# Side-chain requirements of a nanobody directed at an Hpt domain

The target was an Hpt domain-containing protein from a Myxococcales bacterium, possibly represented here by a single domain.

Target sequence: MGDLAPVPTNAIAPAVVLDELLEQVMGDREQLALLVELFLEDLPRRVSELERAIRSGDPEQVRRAAHPMKGACAQLGAEPARQAMCAIEQAGKQRDVAQAEELADTGYAELKRLADTLREALTAGDQP

Starting nanobody, numbered sequentially along the chain: EVQLVESGGGLVQAGGSLRLSCVASGITLENSLTAWYRQPPGNERDWVATILQDRTRYADSVKGRFTVSRDNAKNTLYLQMNSLEPEDTATYYCWDMNAKIWGQGTLVTVSS

Predicted starting complex, target first:
């Protein structure tokens, strides 16, 4: 697995399988870097939008905020984060904002774990 | 129906310029990672350039000579190729990550 070493003491599914993501961009590390950089640049804004939507109590706002985040995670093949965003989106579709709020902390933690993994991949793949 | 159609290829003298177009239908290019690749005769397909939103990246062999751009109103990806060299001879393809499709390609031949 290259030089990526996820080291959680309680082994869990990887936030993203980087070899598969690299294959999706035809093995091109510059394309991978562009995709990752854009995701990381957008992430704080998208998280803030989701936080505001959940706080608003409006299930349509929750659905609208979660949907593009789910799509961005799907594009990366970031399955744990995608599933977390999907669950929040479904709660919004079911008009259950209380459920979305209960799912939110796990969702934010998965997005952070994904972001950390992606930042490490940019550093590890950038050979001198 | 989802399609990418390249055009603008042809025969050009070394040092010349060409502009390639890739018109998309059935998908929207604006927020997709979209790229140009090329396949020299008898070789594997090589990456050339990528655009994602307003960000661009280039293979080292084309930096400074090629420019990728997109016209969102026309849903068209462009590749401006300047200072062409015989080694740029290839079939050029556009590719879209979201739809995971290739165009049919357009042949560029650079003569010395």
């Amino acid at each position: 697995m290259g030089d990526l070493a996820p080291v959680p003491t309680n082994a869990i599914a990887p936030a993203v399988v980087l070899d598969e993501l690299l294959e999706q961009v035809m093995g091109d590390r510059e394309q991978l870097a562009l995709l990752v950089e854009l995701f990381l640049e957008d992430l704080p804004r998208r998280v803030s939008e989701l936080e505001r939507a959940i706080r608003s109590g409006d299930p349509e706002q929750v659905r609208r905020a979660a949907h593009p985040m789910k799509g961005a995670c799907a594009q990366l093949g970031a399955e744990p984060a995608r599933q977390a965003m999907c669950a929040i989106e479904q709660a919004g579709k079911q008009r259950d904002v209380a459920q979305a709020e209960e799912l939110a902390d796990t969702g934010y933690a998965e997005l952070k774990r994904l972001a950390d993994t992606l930042r490490e991949a940019l550093t590890a793949g950038d050979q001198p | 129906e989802v399609q990418l159609v390249e055009s603008g290829g042809g025969l050009v003298q070394a040092g010349g310029s060409l502009r390639l177009s890739c018109v998309a239908s059935g998908i929207t290019l604006e927020n997709s990672l979209t790229a140009w690749y090329r396949q020299p005769p008898g070789n594997e397909r090589d990456w050339v350039a990528t655009i994602l939103q307003d960000r661009t990246r280039y293979a080292d062999s084309v930096k400074g000579r090629f420019t990728v751009s997109r016209d969102n109103a026309k849903n068209t990806l462009y590749l401006q190729m300047n200072s062409l060299e015989p080694e740029d001879t290839a079939t050029y393809y556009c590719w879209d990550m979201n739809a995971k499709i290739w165009g049919q390609g357009t042949l560029v031949t650079v003569s010395s």

All structures were computed rather than measured, so every effect on binding should be read as a prediction.

## CDR2 against the target's helical face

The Thr50Tyr swap made the modelled interaction much weaker than that of the starting design, which served as the template. The nanobody's Thr50, in CDR2, had formed a hydrogen bond to target Gln31 and rested against both that residue and Leu34. With tyrosine, no reliable binding arrangement was found. Tyrosine retains a hydroxyl but carries it at the far end of a large ring, so it probably could neither fit the space nor reproduce the short-range bond.

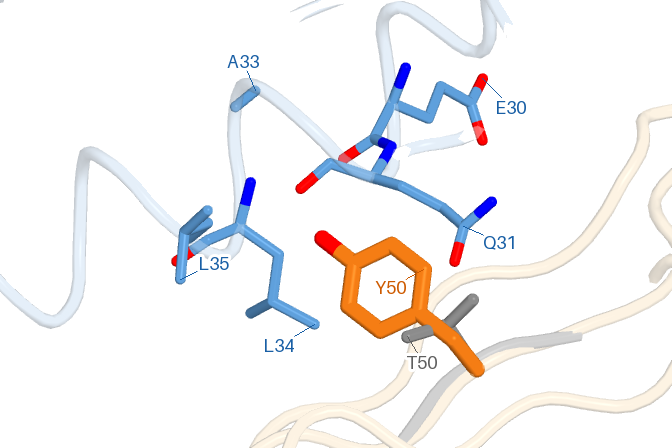
Thr50Tyr laid onto the template's pose near target Gln31, Leu34 and Leu35, with the old side chain in gray, the new one in orange and target residues in blue. Each close-up shows one of several predicted models, with close polar atoms joined by dashes; a bond that most other predictions lack is treated as absent in the text.

Gln53Pro was a far poorer predicted binder than the template. Gln53 of CDR2 had leaned on target Leu38, whereas the proline mutant could not be placed on the target with confidence. Proline lacks glutamine's reach, restricts the backbone and removes an amide hydrogen, any of which might have disturbed the loop.

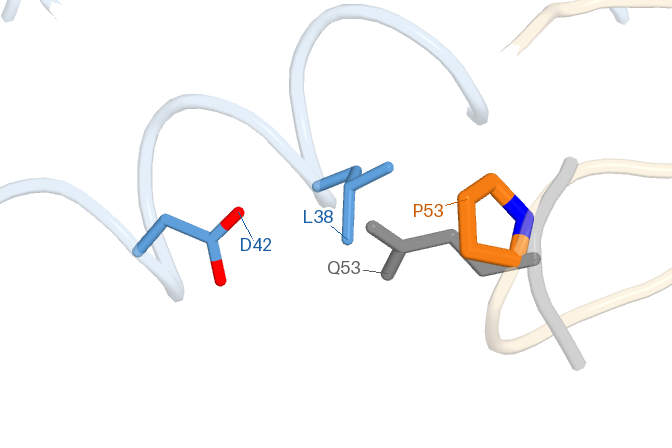
Gln53Pro superimposed on the template's pose, with target Leu38 and Asp42.

For Leu52Gln, the predicted effect was strongly negative. Leu52 of CDR2 had nestled against target Leu34, Leu35 and Leu38, which form a hydrophobic patch on a helix, and the mutant yielded no dependable pose. Glutamine is not very different from leucine in size, but burying its amide costs hydrogen bonds to water that leucine side chains cannot replace. That mismatch was the likely cause, and the starting design remained the template.

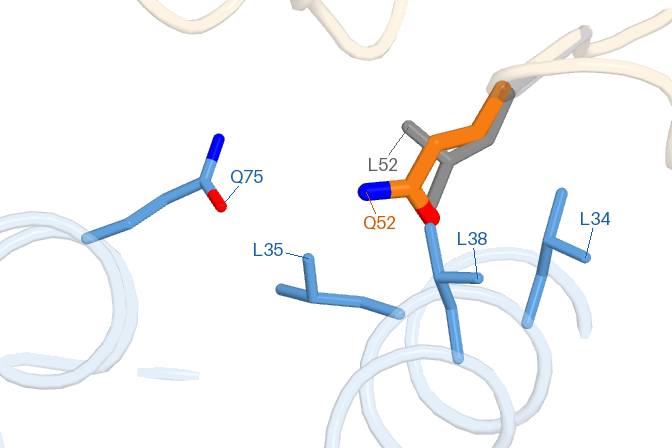
Leu52Gln set onto the template's pose among target Leu34, Leu35, Leu38 and Gln75.

## CDR1 near target Gln31 and Gln75

Ala35His was markedly inferior by the score. The nanobody's Ala35, in CDR1, had only grazed target Gln31, and with histidine the complex could not be modelled convincingly. So light a contact was unlikely to be worth much in itself. More plausibly, alanine left room for Gln31 to meet the nanobody's Tyr37 and Thr50, and an imidazole ring crowded that space.

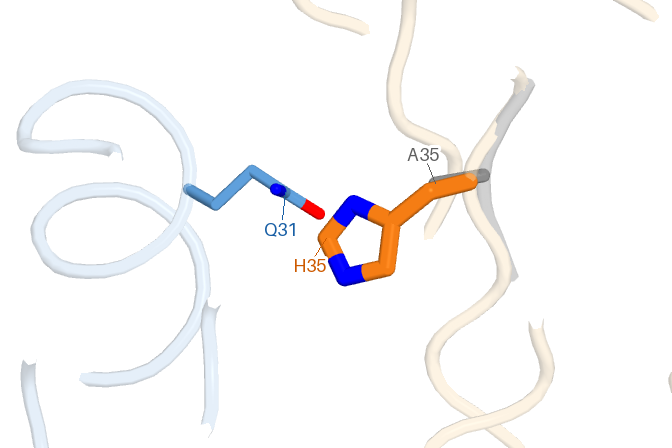
Ala35His overlaid on the template's pose beside target Gln31.

With Ser32Gln, the modelled interaction became stronger. Ser32 of CDR1 had made no consistent contact with the target, while the longer glutamine just brushed target Gln75. A flexible, polar side chain is a reasonable match for a partly exposed position near another amide, but this faint contact did not fully explain the gain. The swap was kept, and the mutant became the template.

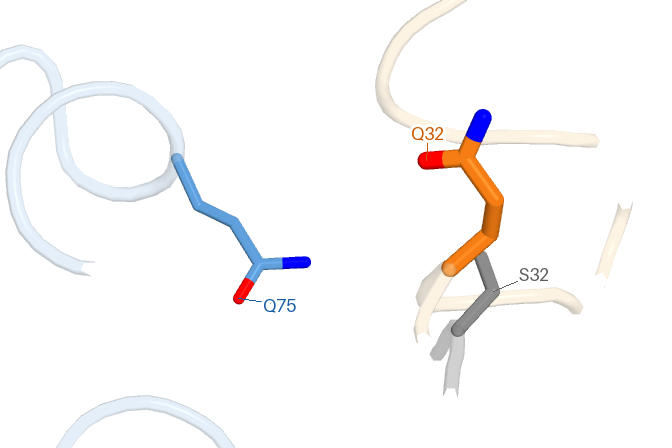
Ser32Gln shown with target Gln75.

## The polar contacts of CDR2

Gln53Arg was a better predicted binder than the new template. Where the nanobody's glutamine had lain against target Leu38, arginine formed a salt bridge with target Asp42. This stretch of the target presents the acidic Glu37, Glu41 and Asp42 alongside its leucines, and a long, positively charged side chain suits such a border. The added charge pair was the probable source of the improvement. The template now carried both Ser32Gln and Gln53Arg.

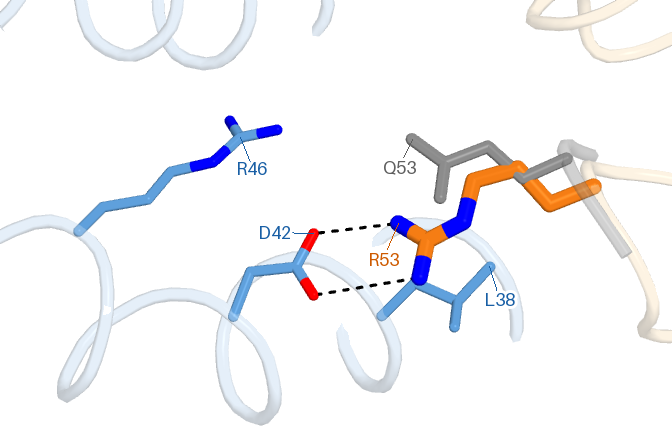
Gln53Arg with target Leu38, Asp42 and Arg46.

Under the Thr50Asn swap, the modelled interaction weakened sharply. In the current template, Thr50 still touched target Gln31 and hydrogen-bonded to it, but the asparagine mutant settled into no trustworthy pose. Asparagine is fairly small and readily forms hydrogen bonds, although it lacks threonine's branch next to the backbone and holds its polar atoms farther out. Together with the tyrosine result, this suggested that the site needed a polar group in a particular place.

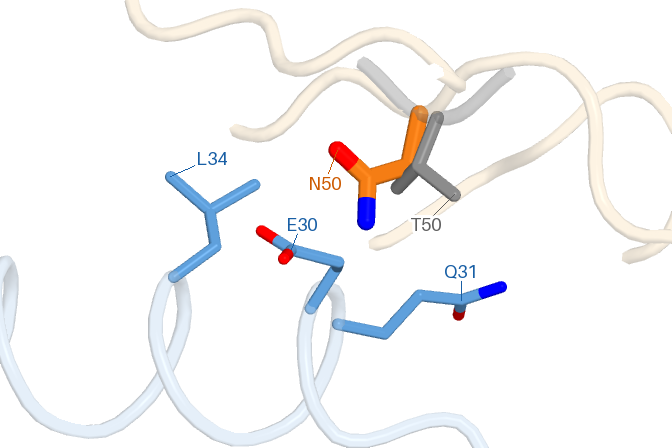
Thr50Asn beside target Glu30, Gln31 and Leu34.

The predicted effect of Arg55Gln was large and negative. Arg55 of CDR2 had lain along target Leu34 and Leu38 while forming a salt bridge with Glu41; without it, the nanobody's placement became uncertain. Arginine can cover a hydrophobic surface with its aliphatic stem and still deliver a charge to the edge. Glutamine, being shorter and neutral, presumably compromised both functions, though this mutant could not separate them.

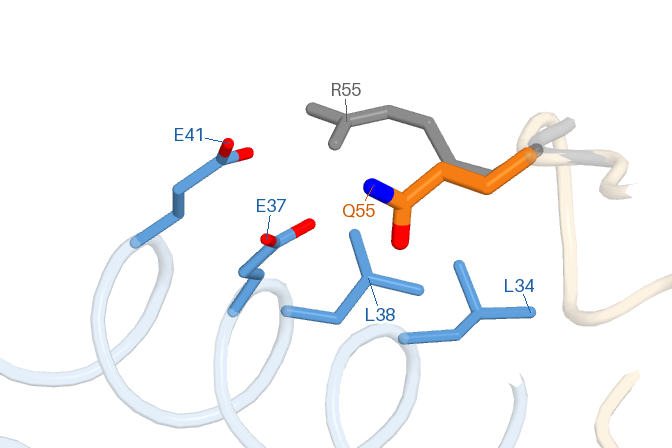
Arg55Gln placed on the template's pose, with target Leu34, Glu37, Leu38 and Glu41.

## The CDR1 rim and position 50

Asn31Asp left the predicted binding essentially unchanged. The nanobody's Asn31, in CDR1, had no persistent partner on the target, and aspartate made only a glancing contact with target Gln75. Elsewhere, the nanobody's Arg53 came close to the similarly charged target Arg45. Position 31 appeared peripheral enough to accept a negative charge with little consequence. Since the swap offered no advantage, it was not carried forward.

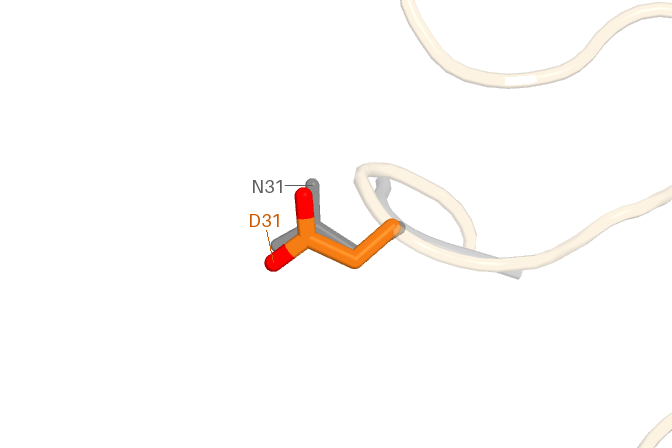
Asn31Asp, with no target residue near enough to be drawn.

Thr50Val proved a much poorer predicted binder. Valine sat against target Gln31 and Leu34, but the hydrogen bond from threonine to Gln31 was gone. The nanobody's Tyr37 also gained contact with target Asp28, and its Arg53 approached target Arg46, a potentially repulsive pairing.

This was an informative comparison because valine has almost the shape of threonine, with a methyl group in place of the hydroxyl. Extra packing evidently did not compensate for the lost bond, although the nearby like charges may have added to the penalty. The simplest reading of the tyrosine, asparagine and valine mutants was that position 50 needed both a compact shape and a well-placed hydroxyl.

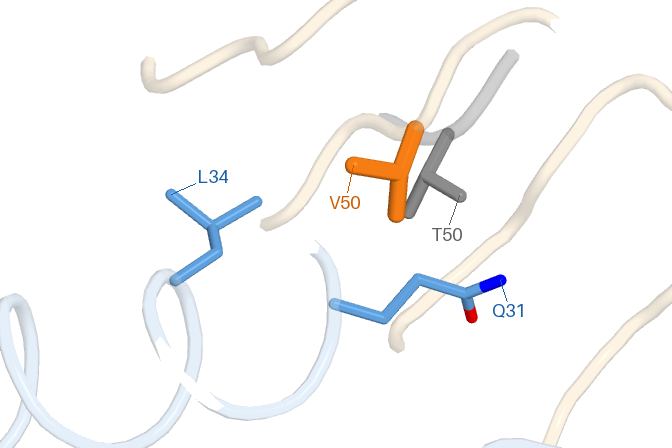
Thr50Val against target Gln31 and Leu34.

## Positions 52 and 53 along the helix

By the score, Arg53Asn was far inferior to the template. The nanobody's arginine had paired with target Asp42, and the asparagine mutant produced no credible complex. Loss of charge was probably only part of the reason, since the neutral glutamine of the starting design had supported a pose. Asparagine is a methylene shorter than glutamine and may have reached neither Asp42 nor Leu38 of the target.

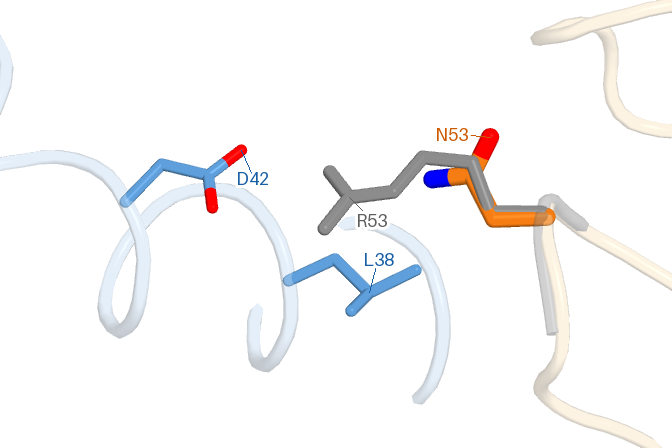
Arg53Asn mapped onto the template's pose near target Leu38 and Asp42.

Arg53Tyr also had a strongly negative predicted effect. In place of the salt bridge to target Asp42, tyrosine made only marginal contacts with target Arg46, Gly71 and Ala72, and the wider interface rearranged. The nanobody's Arg55 gained a salt bridge to Asp42, its Arg57 gained one to Glu41, and its Lys100 met target Gln24. Meanwhile, framework Tyr37 lost its packing against target Met26, and framework Trp47 parted from target Asp28 and Glu30.

These changes suggested that the nanobody had shifted along the helix toward Asp42. New salt bridges were therefore no guarantee of a better design when they came at the expense of established contacts.

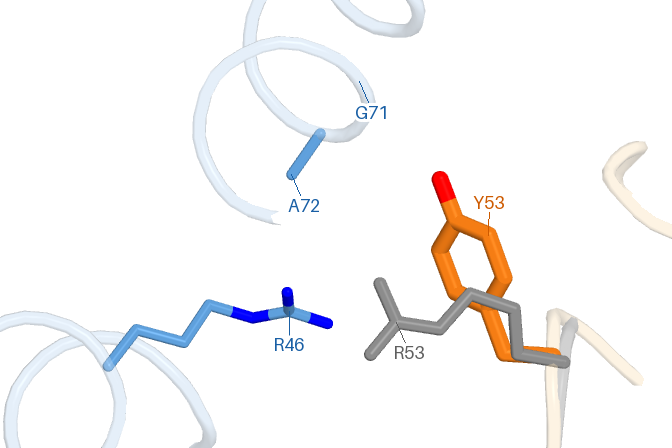
Arg53Tyr near target Arg46, Gly71 and Ala72, with the earlier nanobody laid onto the new pose.

The Leu52Ile swap weakened the modelled interaction. Isoleucine kept the contacts that the nanobody's leucine had made with target Leu34 and Leu38, but lost the one with Leu35. The two side chains have the same composition and similar hydrophobicity, yet isoleucine branches closer to the backbone. That shape apparently left part of the patch uncovered, and the template retained its leucine.

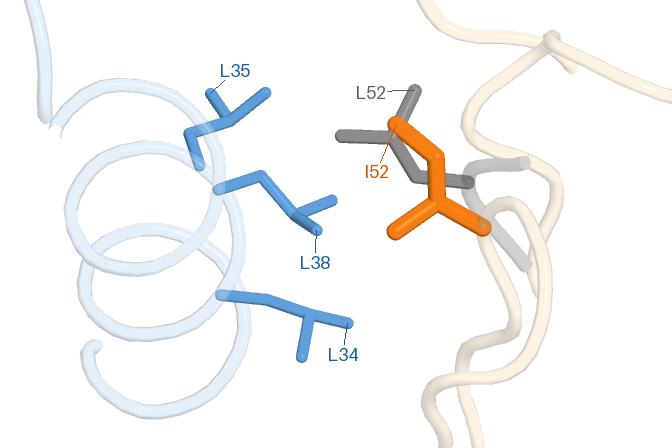
Leu52Ile facing target Leu34, Leu35 and Leu38.

Arg53Gly gave a considerably poorer predicted binder. Removing the side chain eliminated the salt bridge to target Asp42, and no well-defined pose emerged. Glycine offered nothing to the neighbouring target Leu38 either, and its backbone freedom may have loosened CDR2.

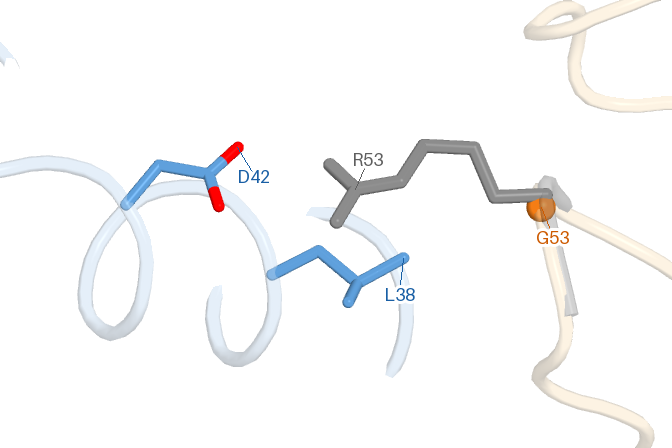
Arg53Gly laid onto the template's pose, with target Leu38 and Asp42.

With Arg53His, the modelled interaction was again much weaker. Arginine's pairing with target Asp42 gave way to a complex that could not be predicted with any assurance. Although often grouped with the basic residues, histidine is mostly uncharged at neutral pH, and it is shorter and stiffer than arginine. The series at position 53 was consistent with a need for a long, flexible side chain, as in glutamine or arginine, with positive charge as a further benefit.

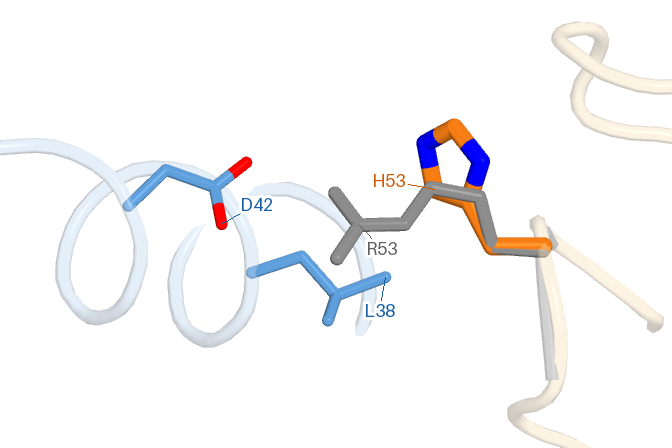
Arg53His superimposed on the template's pose near target Leu38 and Asp42.

Leu52Val was inferior to the template by the score. Like isoleucine, valine touched target Leu34 and Leu38 but missed Leu35. Both of these hydrophobic replacements preserved a pose, which glutamine had not done in the starting design. Position 52 thus seemed to need nonpolar character first, with leucine's more distant branch completing the fit.

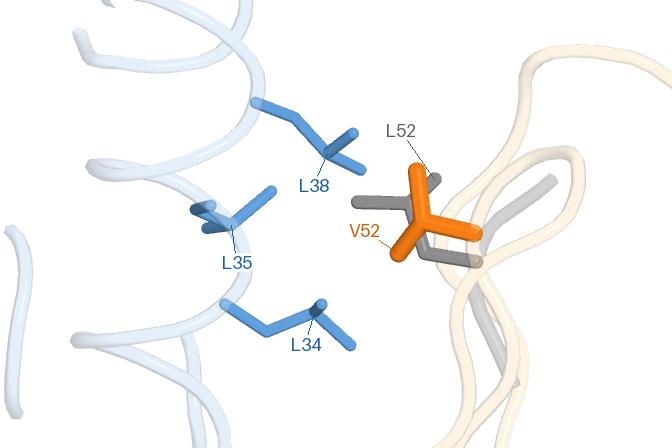
Leu52Val beside target Leu34, Leu35 and Leu38.

## The interface as a whole

The best design overall combined Ser32Gln and Gln53Arg. It was a far better predicted binder than the starting nanobody, although confidence in its modelled interface was only moderate.

Final sequence: EVQLVESGGGLVQAGGSLRLSCVASGITLENQLTAWYRQPPGNERDWVATILRDRTRYADSVKGRFTVSRDNAKNTLYLQMNSLEPEDTATYYCWDMNAKIWGQGTLVTVSS

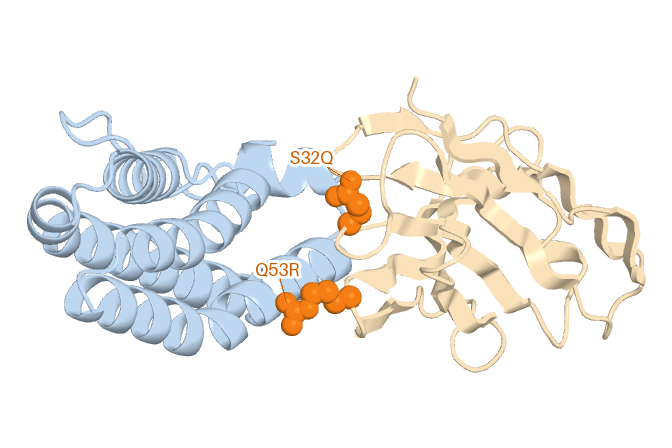
The final complex, with the target in pale blue, the nanobody in pale orange and the side chains that differ from the start as orange spheres.

The predictions favored a binder that covered the target's Leu34, Leu35 and Leu38 with nonpolar groups and met the adjacent acids with long, basic side chains. On the nanobody, this meant leucine at 52, arginine at 53 for target Asp42, and arginine at 55 for target Glu41. Around target Gln31, they favored a hydrogen-bonding threonine at 50 and a small residue at 35. At the rim, glutamine was preferred to serine at 32, while 31 accepted asparagine or aspartate.

Other nanobody positions carried the modelled interface but were never varied. Arg57 paired with target Glu30 and Glu37, and Leu33 and Met97 covered target Leu35. Tyr37, Trp95 and Trp102 surrounded target Met26, with Tyr37 also hydrogen-bonding to target Asp28 and Gln31, and Trp47 lay across target Asp28, Glu30 and Gln31.

The predictions argued against bulky rings at 35 or 50, a missing or displaced hydroxyl at 50, and polar or beta-branched residues at 52. They likewise disfavored short or cyclic side chains at 53 and giving up the arginine at 55.